# Tracing changes in a nanobody against a Paenibacillus LSM domain-containing protein

The target was an LSM domain-containing protein from Paenibacillus, possibly a single domain of it.

Target sequence: MEKQEIFMKGYINKVIKITFLDNLYVTGMYVDYYYSNNVIVLVPEDGHDDARLLIPLSAIKTIARWLH

Starting nanobody (VHH): EVQLVESGGGLVQPGGSLRLSCAASGFTSNILIVGWFRQAPGQEREFVALIMIGSGLTDYEDSAKGRFTISRDNAKNTVYLQMNSLKPEDTGVYFCAAYARDRDTDTRYTYWGQGTQVTVSS

Predicted structure:
């Protein structure tokens, strides 16, 4: 039985901070989620036009709202 | 190295509209994010809206969503905040702020405008 829901749907189109298992982090806007791979699509804060980061949930330690 | 100048504040009745402008000059190519913040007397400054300059994507505080629209004019280094359906609780000094890539990239919003007063009162 597979989940077909958007992971953390309330954070779609919000700027977030993703901390990885090694405590490095990225910040950007959560714009999409790919169910088949459990992948977050993030537009990085310093990206241009079509820049995207594809981040598997398995690499993530924490996700927090970037409220600044 | 970056200067921000707000304009467009004023006195307006509840339900009215205002458009704030934030004109940037100086080393503007390093600007990554422009945001709007507001502060009522005796309150902490609170986030209202931001736009990511490279992508054009926008993020809003929940109470502003649906009423306020942040936008930019790519050619003029200007960011706007269109405020519709204004309420008395929107009253405060509105600041634009920029997060820029420089030597200290871990620093929060480094550049701030002078603020423009928005008063919503009958």
């Amino acid at each position: 039985m597979e989940k077909q829901e958007i992971f953390m749907k309330g954070y779609i189109n919000k700027v977030i901070k993703i901390t990885f298992l090694d405590n490095l982090y990225v910040t950007g806007m959560y714009v999409d989620y790919y169910y088949s791979n459990n992948v977050i699509v993030l537009v990085p804060e310093d990206g241009h036009d079509d820049a995207r980061l594809l981040i598997p949930l398995s690499a993530i330690k924490t996700i927090a709202r970037w409220l600044h | 190295e970056v200067q921000l100048v707000e304009s467009g504040g004023g006195l307006v009745q509840p339900g009215g509209s205002l458009r704030l402008s934030c004109a940037a000059s100086g080393f503007t190519s390093n600007i990554l994010i422009v945001g709007w913040f507001r502060q009522a007397p005796g309150q902490e400054r609170e986030f209202v809206a931001l736009i990511m300059i490279g992508s054009g994507l926008t993020d809003y505080e929940d109470s502003a969503k649906g009423r306020f629209t942040i936008s930019r004019d790519n050619a003029k280094n200007t960011v706007y905040l269109q405020m519709n359906s204004l309420k008395p609780e929107d009253t405060g000094v509105y600041f634009c702020a920029a997060y820029a890539r420089d030597r200290d990239t871990d620093t929060r919003y480094t550049y701030w405008g002078q603020g423009t007063q928005v008063t919503v009162s009958s």

Residues are numbered sequentially along each chain, not by an antibody scheme. All structures and outcomes here are computed predictions, untested by experiment.

The site on the target combined strands and loops. The strands presented hydrophobic V15, M29 and V43, basic K14 and R65, and Y25 and T27. One loop carried the acidic stretch from E45 to D49, while W66, L67 and H68 ended the chain. The starting nanobody met this surface with L32 and I33 of CDR1, L50, M52, L57 and D59 of CDR2, R108 and Y109 of CDR3, and some framework residues. Each trial was compared with the best design so far, called the baseline.

## Trial 1: I33R

The binder's I33 rested against target E45. The predicted effect of I33R on binding was strongly favorable. R33 formed a salt bridge with E45 and reached V15. The charge pairing probably outweighed the polar contacts that binder D59 and Y60 lost, and I33R entered the baseline.

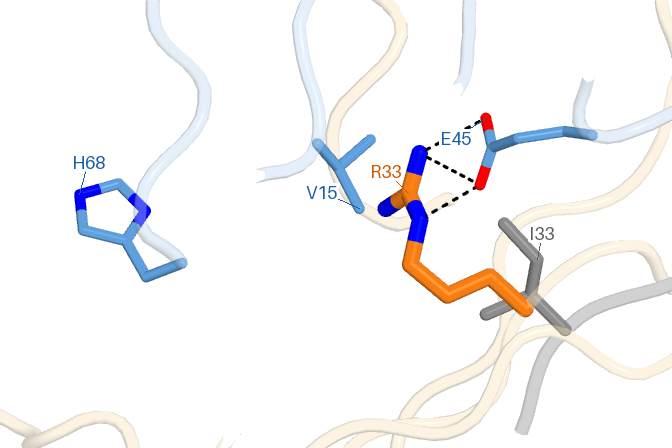
I33R is shown with the old side chain in gray, the new one in orange and target V15, E45 and H68 in blue. Dashes in these pictures mark polar contacts in a single prediction; some don't hold up in repeat predictions, and the text doesn't count them.

## Trial 2: G54K

In CDR2, G54 only grazed target G47 and D49. The G54K variant was predicted to bind more strongly than the baseline. The lysine lay along target D46 and G47 and formed a salt bridge with D46, while binder M52 gained contact with target V15. A positive side chain plausibly suited this acidic loop, and the change was kept.

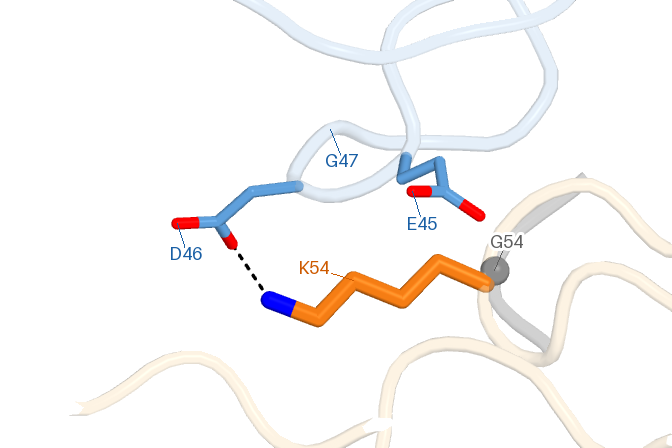
G54K is shown beside target E45, D46 and G47.

## Trial 3: Y99E

Y99 in CDR3 lightly brushed target T27 and E45. With Y99E, modelled binding worsened sharply. The nanobody could no longer be placed reliably, so repulsion from E45 in this background was only a guess at the cause. The baseline stayed.

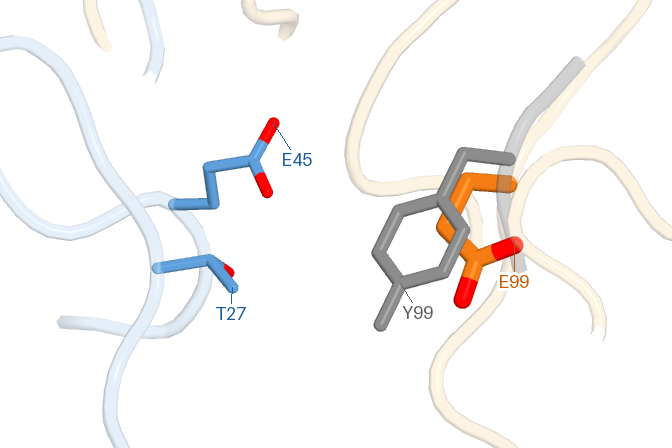
Y99E is shown with target T27 and E45.

## Trial 4: T110I

T110, also in CDR3, had no consistent contact with the target. T110I made the binder much less sticky in the prediction. I110 met target H68 in a shifted pose, where binder F47 and Y109 lost H68 and K54 lost its packing against target D46. New contacts with target V15, W66 and L67 apparently did not compensate, and the change was dropped.

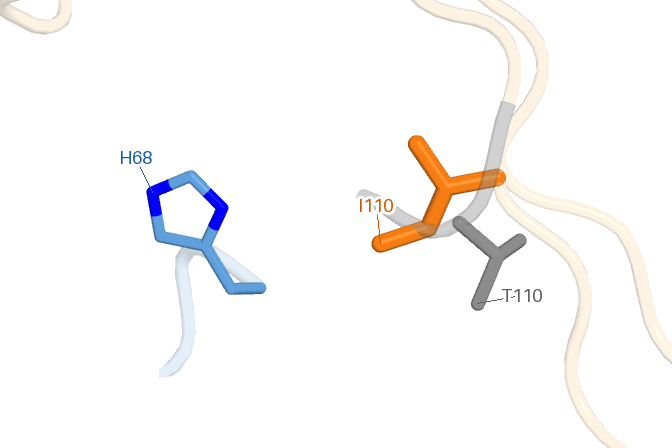
T110I is shown next to target H68.

## Trial 5: R33I, T107V and R108N

The binder's R33 paired with target E45, T107 touched T27, and R108 leaned on W66. The computed effect of R33I, T107V and R108N together was severely detrimental. No dependable pose emerged. Losing two positive charges near an acidic site may have mattered, but no single change could be blamed, and none was kept.

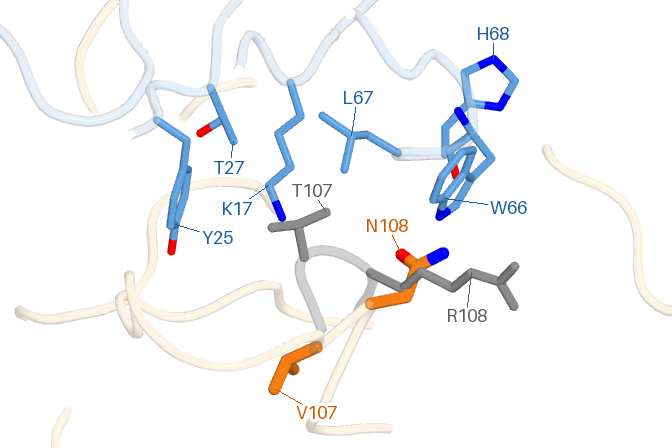
R108N and T107V are laid onto the earlier pose, with target K17, Y25, T27, W66, L67 and H68.

## Trial 6: R101N

R101 in CDR3 skimmed target Y25 and T27. The R101N variant was predicted to bind about as strongly as the baseline. N101 made only a glancing contact with target D46, suggesting that the position contributed little in this pose. The baseline retained R101.

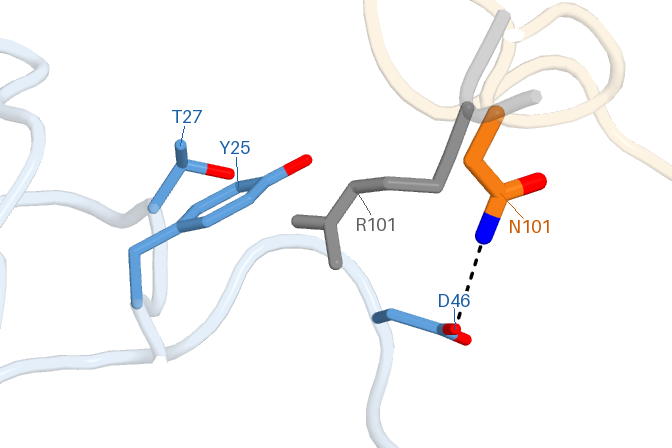
R101N is shown with target Y25, T27 and D46.

## Trial 7: L57G, R101Y and R108Y

Binder L57 covered target M29 and V43, R101 lay at the fringe of the site, and R108 touched target W66. With L57G, R101Y and R108Y, predicted binding fell steeply. The pose moved, G57 hardly reached M29, and neither tyrosine found a firm contact. Uncovering the hydrophobic patch was a likely cost, although it was not tested alone. The set was discarded.

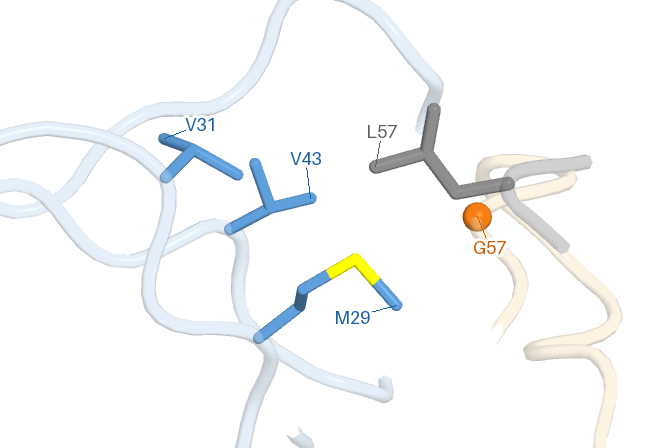
L57G is shown against target M29, V31 and V43.

## Trial 8: M52N, S55K and L57I

In CDR2, M52 contacted target V15, M29, V43 and E45, S55 grazed V43 and D49, and L57 sat on M29 and V43. M52N, S55K and L57I left the modelled binder far less sticky. In a shifted pose, K55 hydrogen-bonded to the backbone of target P44, D46 and H48, but N52 gave up the hydrophobic contacts and I57 kept only M29. The polar gains seemed a poor exchange for the lost packing, and the baseline stood.

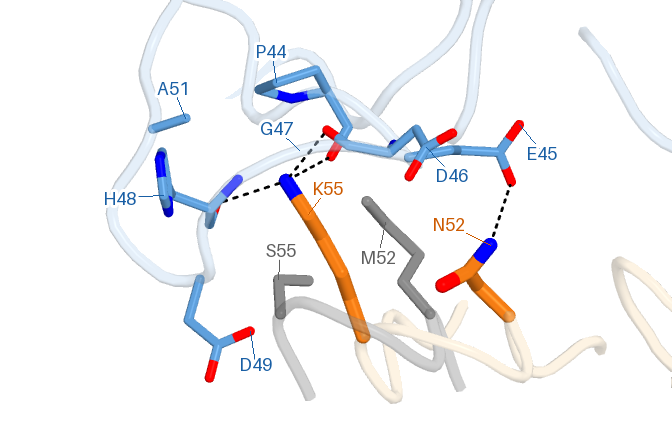
S55K and M52N are shown with target P44 through D49 and A51.

## Trial 9: R108I

The binder's R108 lay against target W66. The predicted effect of R108I was detrimental. I108 touched target W66, L67 and H68, so the contacts alone did not explain the decline. The missing positive charge may have played a part, and R108 stayed.

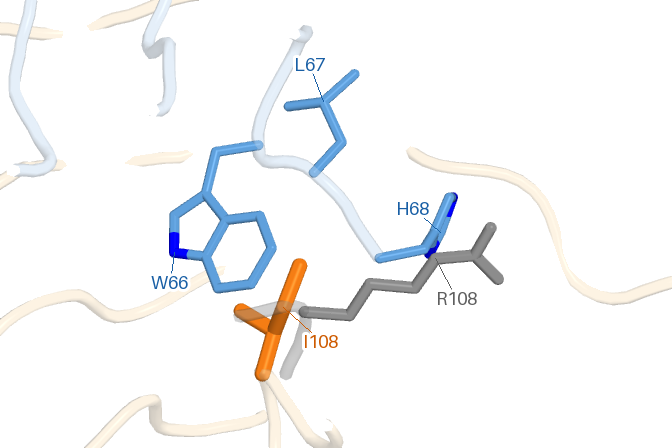
R108I is shown beside target W66, L67 and H68.

## Trial 10: R33L

Binder R33 held its salt bridge to target E45. The R33L variant was predicted to bind much less strongly than the baseline. Its placement was uncertain, but leucine cannot pair with a carboxylate, which suggested that this baseline depended on the bridge. The change was dropped.

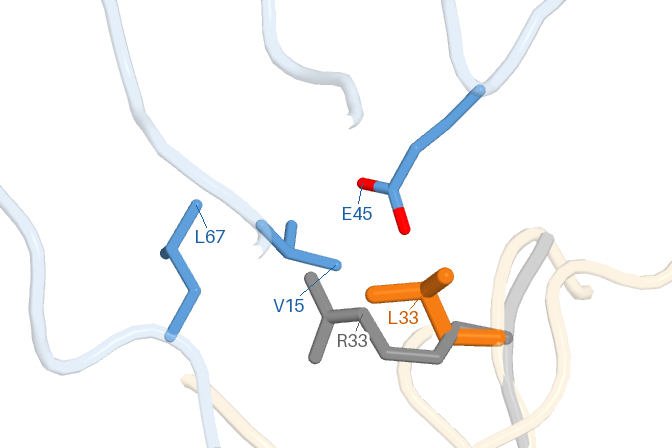
R33L is laid onto the earlier pose, with target V15, E45 and L67.

## Trial 11: N30I, R33I and K54A

Binder N30 had no stable partner, whereas R33 and K54 paired with target E45 and D46. Computed binding with N30I, R33I and K54A worsened greatly. Neither isoleucine engaged the target consistently, and A54 touched target H48. Removing both salt bridges to the acidic loop was the likeliest cause, and the baseline was unchanged.

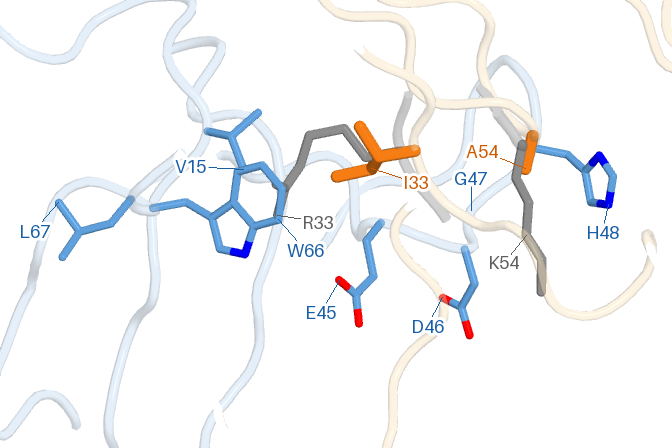
K54A and R33I are shown with target V15, E45 through H48, W66 and L67.

## Trial 12: R33L, D59E and T105V

Binder R33 and D59 formed salt bridges with target E45 and K14, and T105 brushed K17. R33L, D59E and T105V rendered the binder much less sticky in the model. There was no trustworthy pose to inspect. Because R33L had been very costly alone, the trial said little about the other two changes, and all three were set aside.

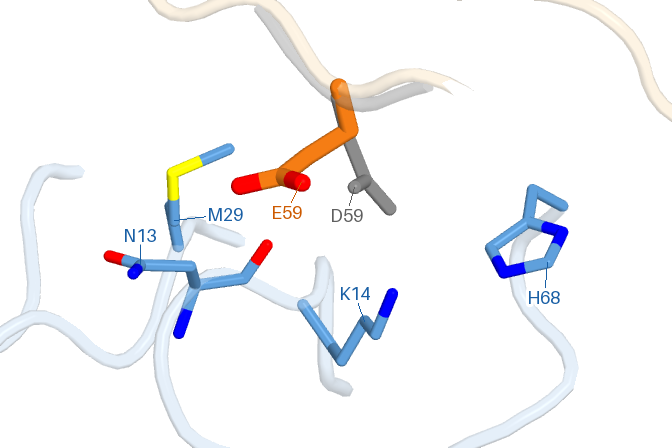
D59E is laid onto the earlier pose, with target N13, K14, M29 and H68.

## Trial 13: R33I, Y99E and T110I

Binder R33 paired with target E45, Y99 grazed T27 and E45, and T110 had no regular contact. The predicted effect of combining R33I, Y99E and T110I was strongly favorable. The pose shifted around the end of the target chain. Binder I33, F37, L50 and E99 gathered against target W66, with E99 also hydrogen-bonding to it, while I110 and F37 met target L67. Binder F37 and F47 released H68.

Y99E and T110I had each been very harmful alone, and arginine had earlier outperformed isoleucine at position 33, so the changes appeared to depend on one another. Perhaps the smaller I33 made room for the tryptophan, whose ring NH could then bond to E99. That could have repaid both the lost salt bridge and the closeness of E99 to the like-charged target E45. The baseline now carried G54K, Y99E and T110I, with position 33 back to its starting isoleucine.

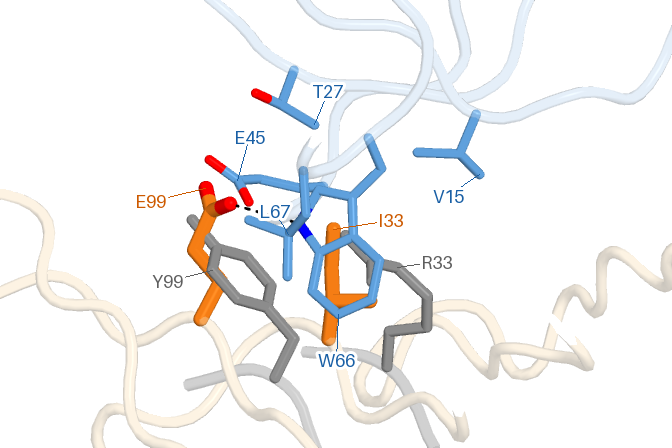
R33I and Y99E are shown with target V15, T27, E45, W66 and L67.

## Trial 14: L50R

Binder L50 nestled against target V15 and W66. The L50R variant was expected to bind far more weakly than the baseline. R50 kept both contacts and hydrogen-bonded to the W66 backbone, but it sat near target R65, and binder D62 lost its salt bridge to target K14. Putting a charge in a hydrophobic spot beside a like charge was probably expensive, and L50 stayed.

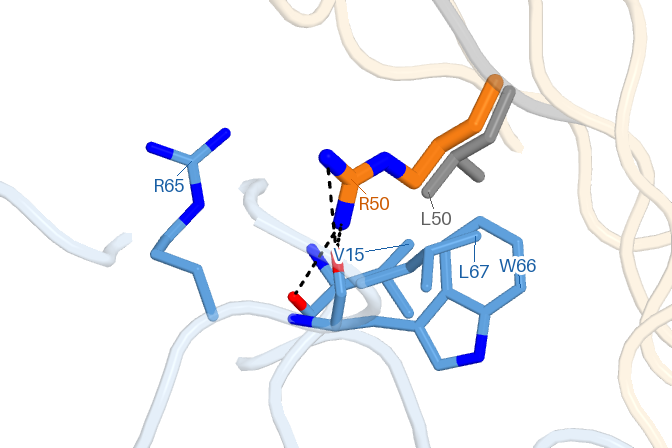
L50R is shown with target V15, R65, W66 and L67.

## Trial 15: M52V, T58Y and E99V

Binder M52 touched target V15, V43 and E45, T58 skimmed N13 and M29, and E99 hydrogen-bonded to W66. With M52V, T58Y and E99V, predicted binding deteriorated badly, and no reliable arrangement was found. Valine has neither methionine's reach nor glutamate's side-chain hydrogen bonding, so either loss could have contributed, as could the bulk of Y58. None was retained.

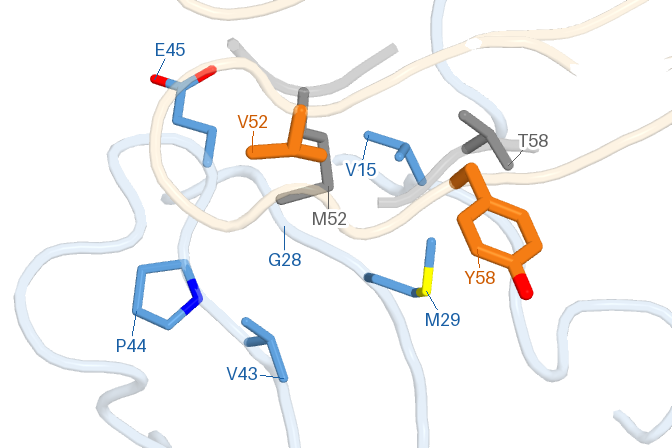
M52V and T58Y are shown with target V15, G28, M29, V43, P44 and E45.

## Trial 16: L57I, D59N and I110V

Binder L57 covered target M29 and V43, D59 bridged K14 and R65, and I110 rested on L67. L57I, D59N and I110V made the binder far less sticky by prediction, and its pose was unresolved. Though conservative on paper, the changes removed a charge and reshaped two packing side chains, any of which might have mattered. The baseline held.

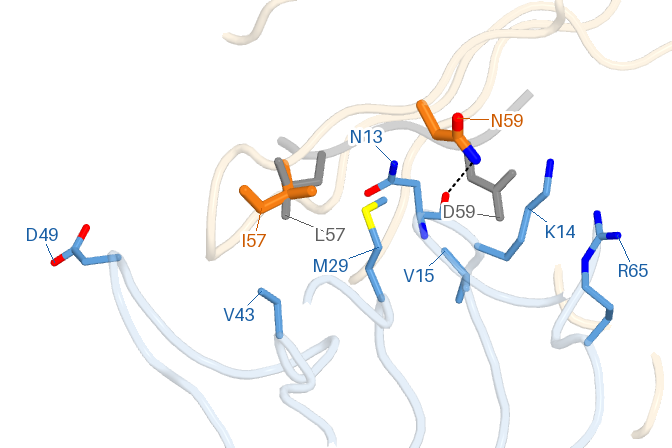
D59N and L57I are shown with target N13, K14, V15, M29, V43, D49 and R65.

## Trial 17: D59Y

Besides its salt bridges to target K14 and R65, binder D59 hydrogen-bonded to the V15 backbone. The computed effect of D59Y was heavily detrimental. Y59 merely lay against K14, and binder K54 lost contacts with target D46, G47 and H48. A small carboxylate seemed to fit this basic spot much better than a neutral ring, and D59 was kept.

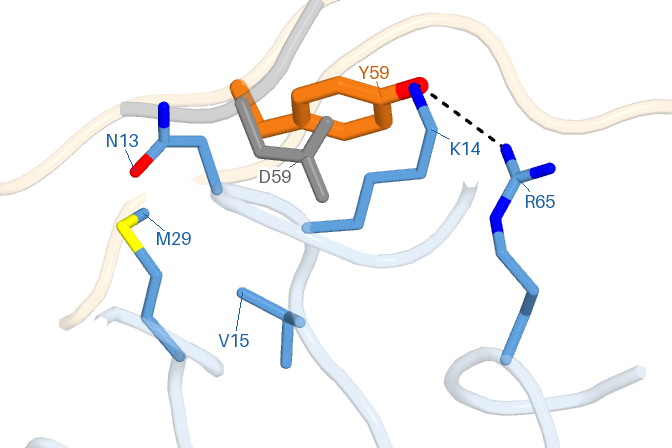
D59Y is shown with target N13, K14, V15, M29 and R65.

## The final design and what the target wants

The best design came from trial 13. It differed from the start by G54K, Y99E and T110I and was predicted to bind far better, with a confidently modelled interface.

Final sequence: EVQLVESGGGLVQPGGSLRLSCAASGFTSNILIVGWFRQAPGQEREFVALIMIKSGLTDYEDSAKGRFTISRDNAKNTVYLQMNSLKPEDTGVYFCAAEARDRDTDTRYIYWGQGTQVTVSS

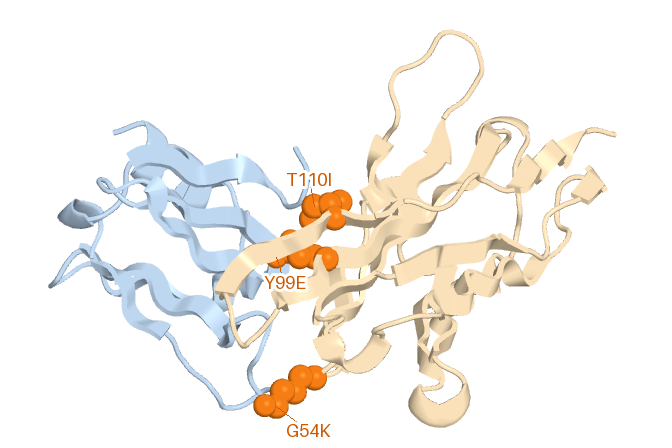
The final complex is shown with the target in pale blue, the binder in pale orange and the side chains that differ from the start as orange spheres.

The predictions favored a hydrophobic center, with binder L50, M52 and L57 covering target V15, M29 and V43. They also favored enclosing target W66 with I33, F37, L50 and a hydrogen-bonding E99, and target L67 with F37, I110 and W112. I33, E99 and I110 were best treated as a set, since without the latter two, position 33 did better as an arginine paired with target E45.

Around that center, the predictions favored complementary charges. Acidic binder D59 faced target K14 and R65, with D62 also pairing with K14. On the acidic loop, binder K54 bonded to the backbone of target D46, while R101 and R108 formed salt bridges with D46 and E45 in the final pose, although neither arginine was varied in that pose.

The predictions argued against arginine at binder position 50, tyrosine at 59, and introducing E99 or I110 alone. Variants that shortened or reshaped M52 or L57 also fared poorly, though always alongside other changes.